Researcher: The target is a bacterial DUF6429 domain-containing protein: MRCDEDKVNDAVLALLMLTAHEEGEFAARAWKGHDWDVLNRLHEKGFIGDPVSKAKSVLLTPAGLAKGRKLFEELFAKPS

The starting binder is a nanobody: QVQLQESGGGLVQPGGSLRLSCAASGFPVSSYQMSWVRQAPGEGREWVSSILPGDGYTWYADSVKGRFTIARDNVKNTLYLLMDSLKSDDTAVYYCAKLEEDEDGPWRFYWGQGTQVTVSS

The two are predicted to dock like this:
Amino acid sequence: MRCDEDKVNDAVLALLMLTAHEEGEFAARAWKGHDWDVLNRLHEKGFIGDPVSKAKSVLLTPAGLAKGRKLFEELFAKPS
Amino acid sequence: QVQLQESGGGLVQPGGSLRLSCAASGFPVSSYQMSWVRQAPGEGREWVSSILPGDGYTWYADSVKGRFTIARDNVKNTLYLLMDSLKSDDTAVYYCAKLEEDEDGPWRFYWGQGTQVTVSS
Repeated sequence: MRCDEDKVNDAVLALLMLTAHEEGEFAARAWKGHDWDVLNRLHEKGFIGDPVSKAKSVLLTPAGLAKGRKLFEELFAKPS
Repeated sequence: QVQLQESGGGLVQPGGSLRLSCAASGFPVSSYQMSWVRQAPGEGREWVSSILPGDGYTWYADSVKGRFTIARDNVKNTLYLLMDSLKSDDTAVYYCAKLEEDEDGPWRFYWGQGTQVTVSS
């Protein structure tokens, strides 16, 4: 399947917001229920912690949390 | 022990430039995601920029993109924030932050004491 990897990365980062938990001021955790290649790319770009771990969740870094919230609003929030 | 000490703040006119430094000890800055965070008077903290371990890939908040540059010197074990085209909105205490993640455990930030940047005419 040919796809725009950047759009896929954005969609998955936005979807991680649905399971954001243990939220601090600048970071949170989210569940790993997504494609491994996408998670690796998000990690390489600095938006999440290393998905290769024993945890069922990944860290959303400060950049990842900020961008994910913006993308969630753009892609999924109802217009006001 | 992890220690972070920010310096380089000061009073500057709008349009001016500053370079902030964060001397780190107890860990190599190249091995962790390092960030700058700022807090303006009476406001919450705002993430400014981050640099990744290894390759040093960088990210910026929209409010500073194109004006600020995060960098590190692995030999001096020091993080920098180069600030250009400063605006009054940039007035804040700037903190250097180290992100640490435990496998299966809580994550945490280590912070320095901060350095004051004041942009006023």

Where does it sit?

Modeller: Numbering each chain sequentially, it covers target F26, A27, L59 and P62, bordered by R29 and the loop around G46. All structures and outcomes here are computed predictions, untested by experiment.

Researcher: Take L to N at position 52 and P to G at 53 in CDR2, with W to F at 107 in CDR3. Binder L52 touches target G46, P53 has no steady partner, and W107 spans target E23, G24, A27 to R29, and L59.

Modeller: The variant is predicted to be neutral, so the starting design remains the baseline. N52 only grazes the target, while F107 keeps target A27 to R29 and L59, perhaps the contacts that matter more.

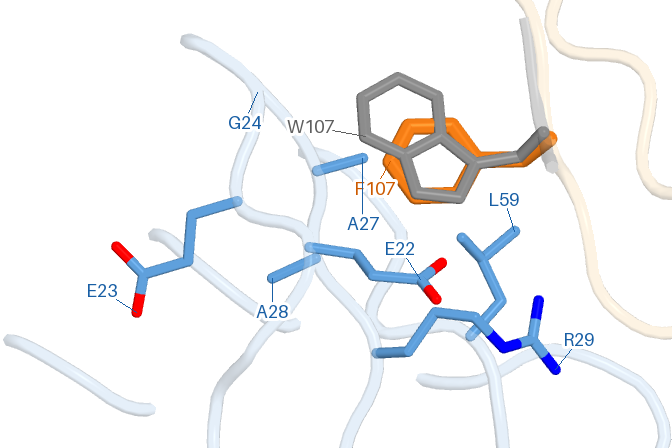
W to F at 107 near target A27 and L59, with the old side chain gray, the new orange and the target blue. Only one of the repeated predictions is pictured each time, with dashes for its possible hydrogen bonds; the discussion ignores those that don't recur across predictions.

Researcher: What about Y to N at 57, E to D at 103 and W to S at 107? Y57 brushes target E44 and K45; E103 contacts target S53 and K54.

Modeller: Computed binding holds level. S107 loses most packing and binder E101 its salt bridge, but D103's backbone bonds to target R29, possibly compensating.

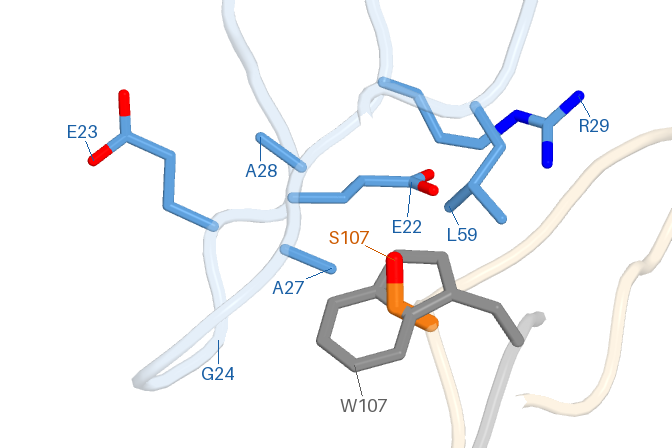
W to S at 107, beside target A27, R29 and L59.

Researcher: And G to Q at 105 with P to N at 106? Only G105 reaches the target, skimming R29.

Modeller: The prediction is essentially unchanged. Q105 brushes target R29, A55 and S57, while nearby CDR3 contacts lapse, apparently at little cost.

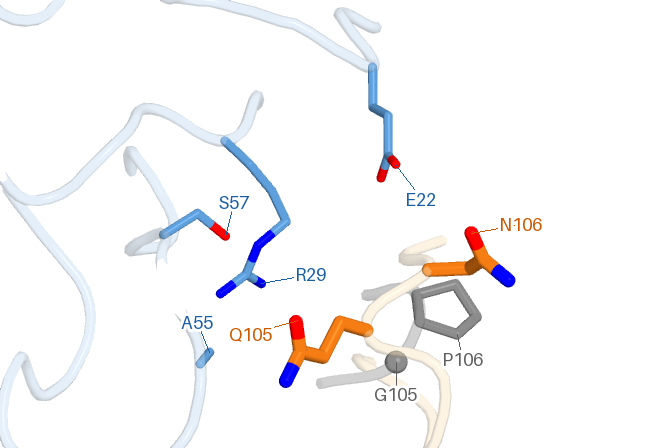
G to Q at 105 and P to N at 106, near target R29 and A55.

Researcher: W to F at 59 and E to Q at 101? W59 hydrogen-bonds to target K45's backbone; E101 salt-bridges target R29.

Modeller: These are predicted to be neutral. Both bonds disappear, but packing may suffice: F59 meets target F47 and A63, and Q101 meets target L59.

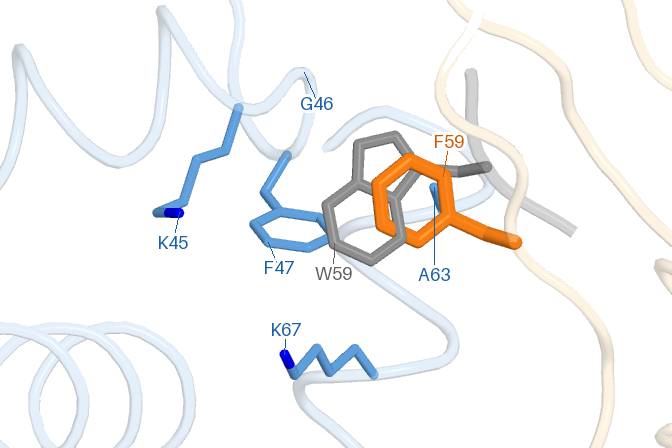
W to F at 59, with target K45, F47 and A63.

Researcher: D to R at 104 and W to I at 107? D104 bonds to target A55's backbone.

Modeller: Computed binding hardly moves. R104 grazes target R29, which trades its salt bridge for bonds to CDR3's backbone. I107 retains much of tryptophan's packing, suggesting a ring is dispensable.

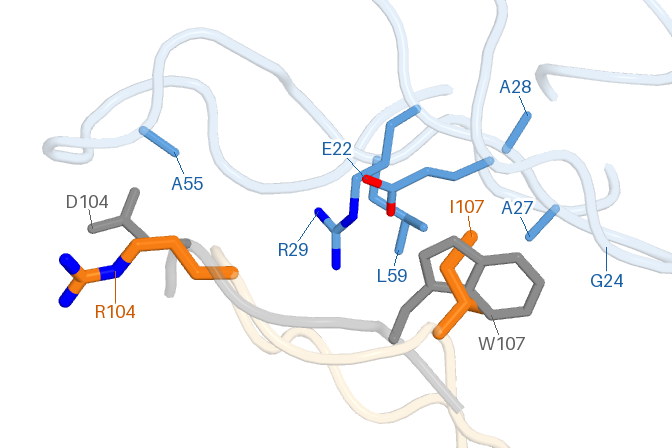
W to I at 107 and D to R at 104, near target R29 and L59.

Researcher: Q to H at 33 in CDR1, and E to D at 103? Q33 rests on target T61.

Modeller: The pair is predicted to be neutral. H33 keeps that contact. The shorter D103 loses the bond to target K54, which seems expendable.

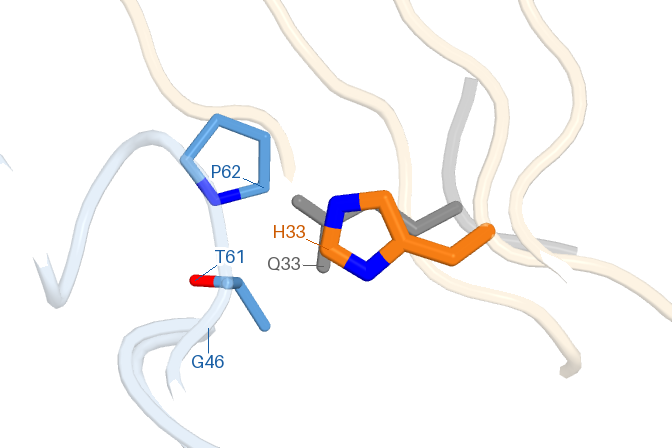
Q to H at 33, beside target G46, T61 and P62.

Researcher: E to D at 100, E to T at 101 and W to Y at 107? E100 has no steady partner; the others share target R29 and L59.

Modeller: This variant is predicted to bind more weakly. It cannot be placed reliably, so contacts offer no explanation.

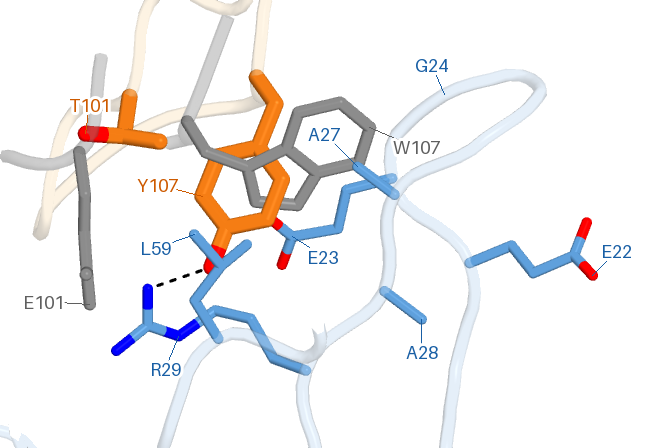
W to Y at 107 and E to T at 101, near target R29 and L59.

Researcher: W to R at 107 and F to L at 109? F109 lies against target F26, A27 and P62.

Modeller: Computed binding goes down, and the pose is uncertain. Removing both aromatics may leave this nonpolar patch poorly covered.

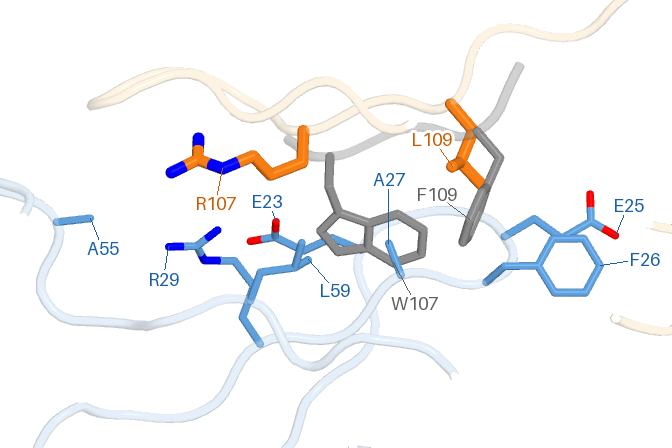
W to R at 107 and F to L at 109, near target F26 and L59.

Researcher: L to V at 52, next to target G46, and G to Q at 105, near target R29?

Modeller: This comes out far ahead in the prediction and becomes the baseline. V52 still touches target G46, binder Q33 gains a bond to that glycine's backbone, and framework W47 adds target F26 and A66. Q105 has no steady partner. Smaller valine may allow closer seating, though its effect is not isolated.

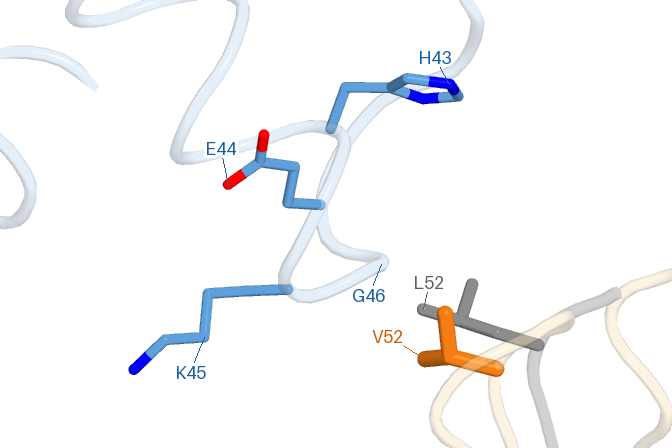
L to V at 52, beside target K45 and G46.

Researcher: S to R at 35 and E to A at 101? S35 brushes target P62; E101 now touches target G49 and L59 and bonds to D50's backbone.

Modeller: The pair is predicted to be strongly deleterious, with no dependable pose. Arginine may crowd the interface while alanine gives up contacts.

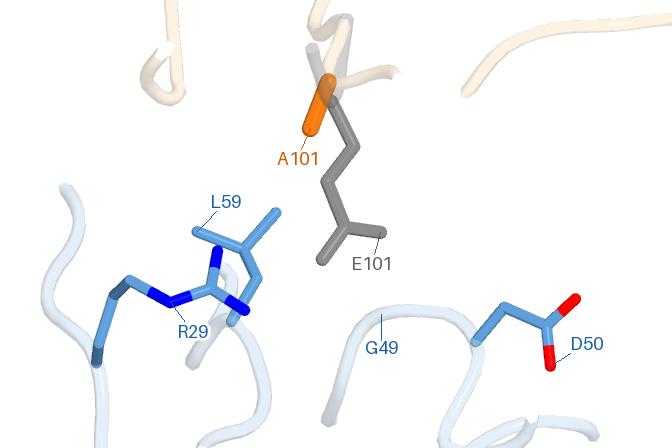
E to A at 101, laid onto the earlier pose near target D50 and L59.

Researcher: V to A at 52, Y to D at 57 and E to R at 101? Y57 now leans on target E44 and K45.

Modeller: Computed binding drops sharply, and placement is uncertain. Like charges could repel: D57 near target E44, and R101 near target R29.

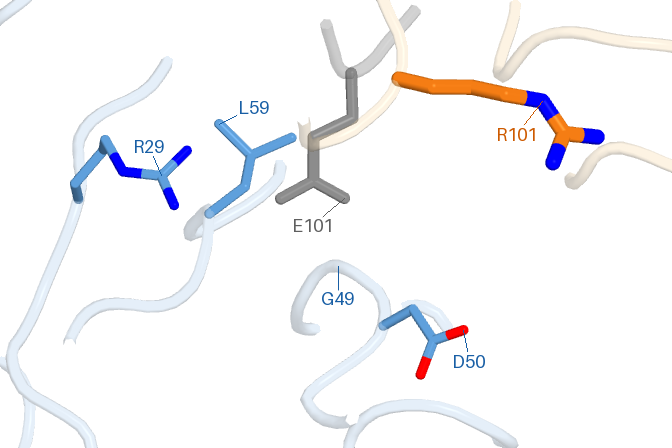
E to R at 101, with target R29, D50 and L59.

Researcher: Q to Y at 33, D to I at 104 and P to N at 106? Q33 contacts target G46 and T61, D104 now lacks a partner, and P106 skims target E22.

Modeller: This variant is predicted to bind more tightly and becomes the baseline. Y33 covers target G46, T61 and P62, hydrogen-bonding to T61 and A63's backbone. I104 and N106 make no steady contact, so tyrosine's ring and hydroxyl plausibly contribute, although binder Q105 also gains contacts with target R29 and A55.

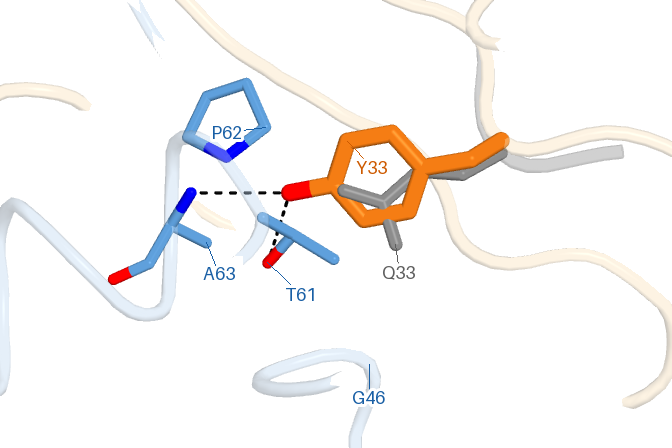
Q to Y at 33, with target T61, P62 and A63.

Researcher: E to T at 101 and Q to L at 105? Both old side chains now bond to target R29.

Modeller: It falls far behind in the prediction. T101 scarcely reaches target L59. L105 keeps its backbone bond and packs against target R29, but both side-chain bonds to that arginine are gone, a possible cause.

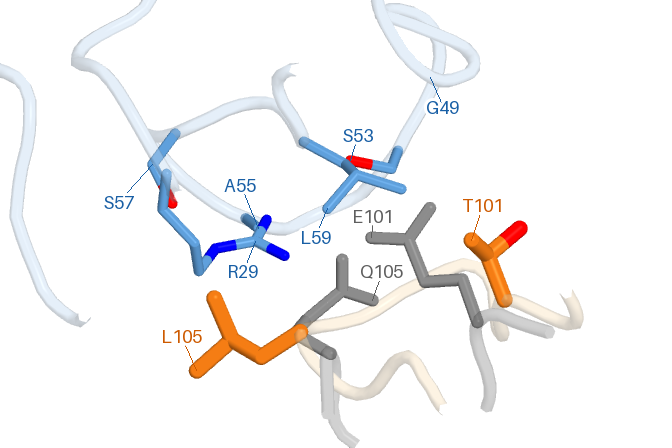
Q to L at 105 and E to T at 101, near target R29 and L59.

Researcher: V to R at 52 and W to M at 107? V52 touches target K45 and G46; W107 covers target G24, A27 and L59.

Modeller: Predicted binding is much weaker. M107 meets target E22, A28 and L59, R52 only grazes target H43, and binder Y33 loses its hydrogen bonds. Bulky arginine may unseat that region.

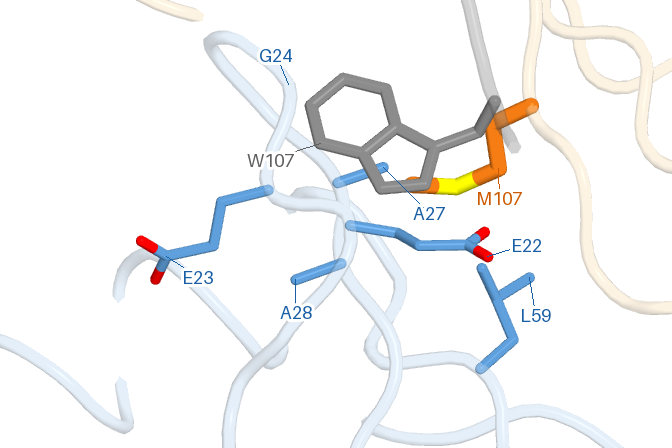
W to M at 107 near target A28 and L59, with the old binder laid onto the new pose.

Researcher: Y to I at 57, E to I at 101 and W to Y at 107? Y57 contacts target E44 and K45, E101 pairs with target R29, and W107 covers the same patch as before.

Modeller: Together they are predicted to be beneficial, giving a new baseline. I57 makes only light contact, I101 packs against target L59, and Y107 against target A27 and L59. Binder Q105 gains target V58 and bonds to the backbone of target D50 and L59, perhaps outweighing the lost salt bridge.

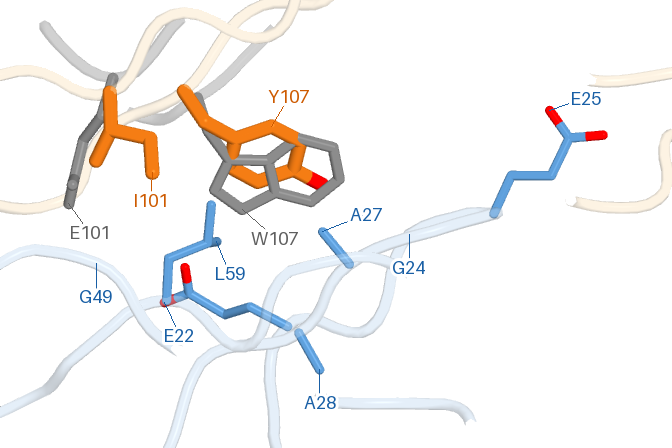
W to Y at 107 and E to I at 101, near target A27 and L59.

Researcher: S to Y at 50 and F to V at 109? S50 skims target P62; F109 sits against target F26 and P62.

Modeller: Computed binding goes down steeply. Y50 reaches target K45's backbone and A63, but binder Y33 loses its hydrogen bonds and V109 hardly reaches target F26. Crowding and lost packing may both contribute.

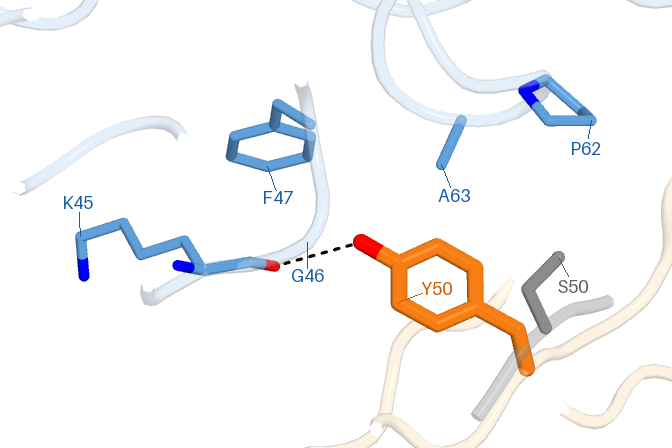
S to Y at 50, with target K45, P62 and A63.

Researcher: S to K at 31, I to Y at 104 and R to P at 108? Only I104 makes steady contact, through its backbone to target R29.

Modeller: This comes out behind in the prediction. None of the new residues engages, and binder Q105 loses bonds to target R29 and D50, suggesting an altered loop shape.

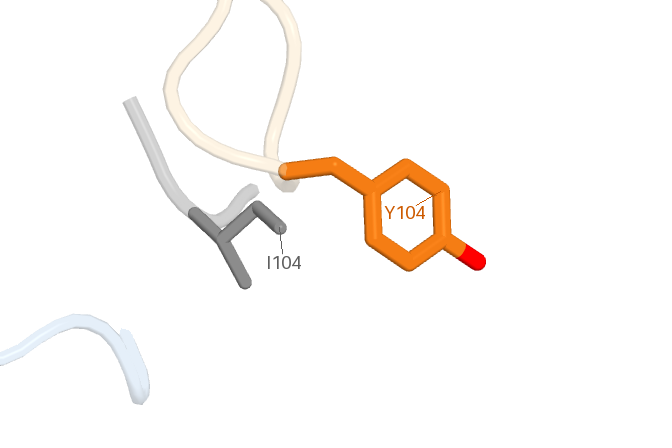
I to Y at 104, with the old binder laid onto the new pose and no target residue close enough to draw.

Researcher: Y to R at 33, L to K at 99 and I to D at 101? Y33 holds target T61 to A63; the others touch target L59.

Modeller: These substitutions are predicted to be strongly deleterious. No reliable pose emerges; burying charges against nonpolar surface is probably costly.

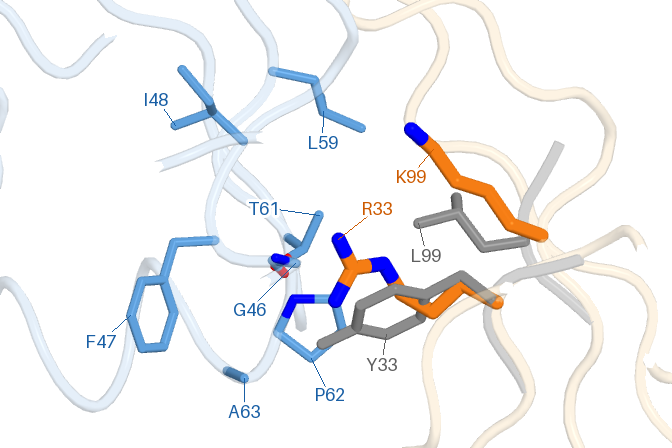
Y to R at 33 and L to K at 99, laid onto the earlier pose near target L59 and T61.

Researcher: At those same contacts, Y to I at 33, L to M at 99 and I to Q at 101?

Modeller: The variant is predicted to bind far more weakly. I33 keeps only target T61, M99 touches target L59 and T61, and Q101 bonds to target D50's backbone. Hydrogen bonds lost at binder positions 33 and 105 may explain it.

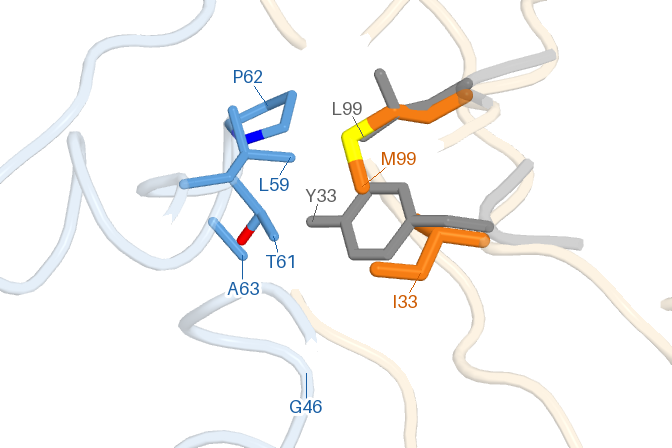
Y to I at 33 and L to M at 99, near target L59 and T61.

Researcher: Which design is best overall?

Modeller: The baseline carrying Y33, V52, I57, I101, I104, Q105, N106 and Y107, predicted to bind far more tightly than the start: QVQLQESGGGLVQPGGSLRLSCAASGFPVSSYYMSWVRQAPGEGREWVSSIVPGDGITWYADSVKGRFTIARDNVKNTLYLLMDSLKSDDTAVYYCAKLEIDEIQNYRFYWGQGTQVTVSS

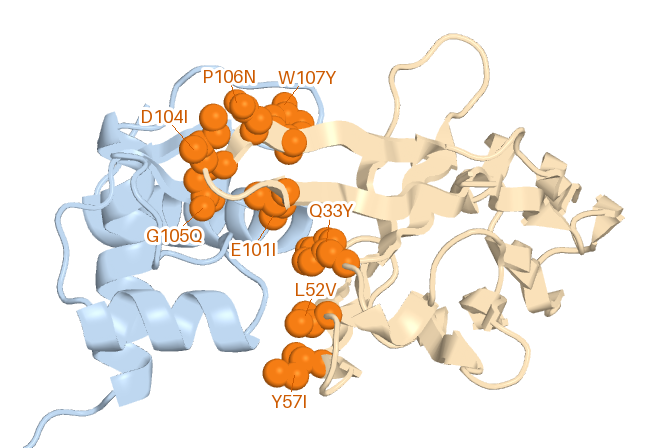
The final complex, target pale blue and binder pale orange, with side chains changed from the start as orange spheres.

Researcher: What does this target want from a binder?

Modeller: The predictions favor nonpolar cover: binder V37, W47, F109 and W111 around target F26, and binder L99, I101 and Y107 on target L59. Position 107 tolerates several side chains. They also favor tyrosine at 33, packing and bonding around target T61, compact valine at 52 beside target G46, and glutamine at 105 bonding to target backbone. Binder D62 keeps a salt bridge to target K70.

Because substitutions come in groups, individual roles remain inferences. The predictions argue against bulky residues at binder 35 and 50, arginine at 52, shrinking F109, placing charges at 33 and 99, and proline at 108.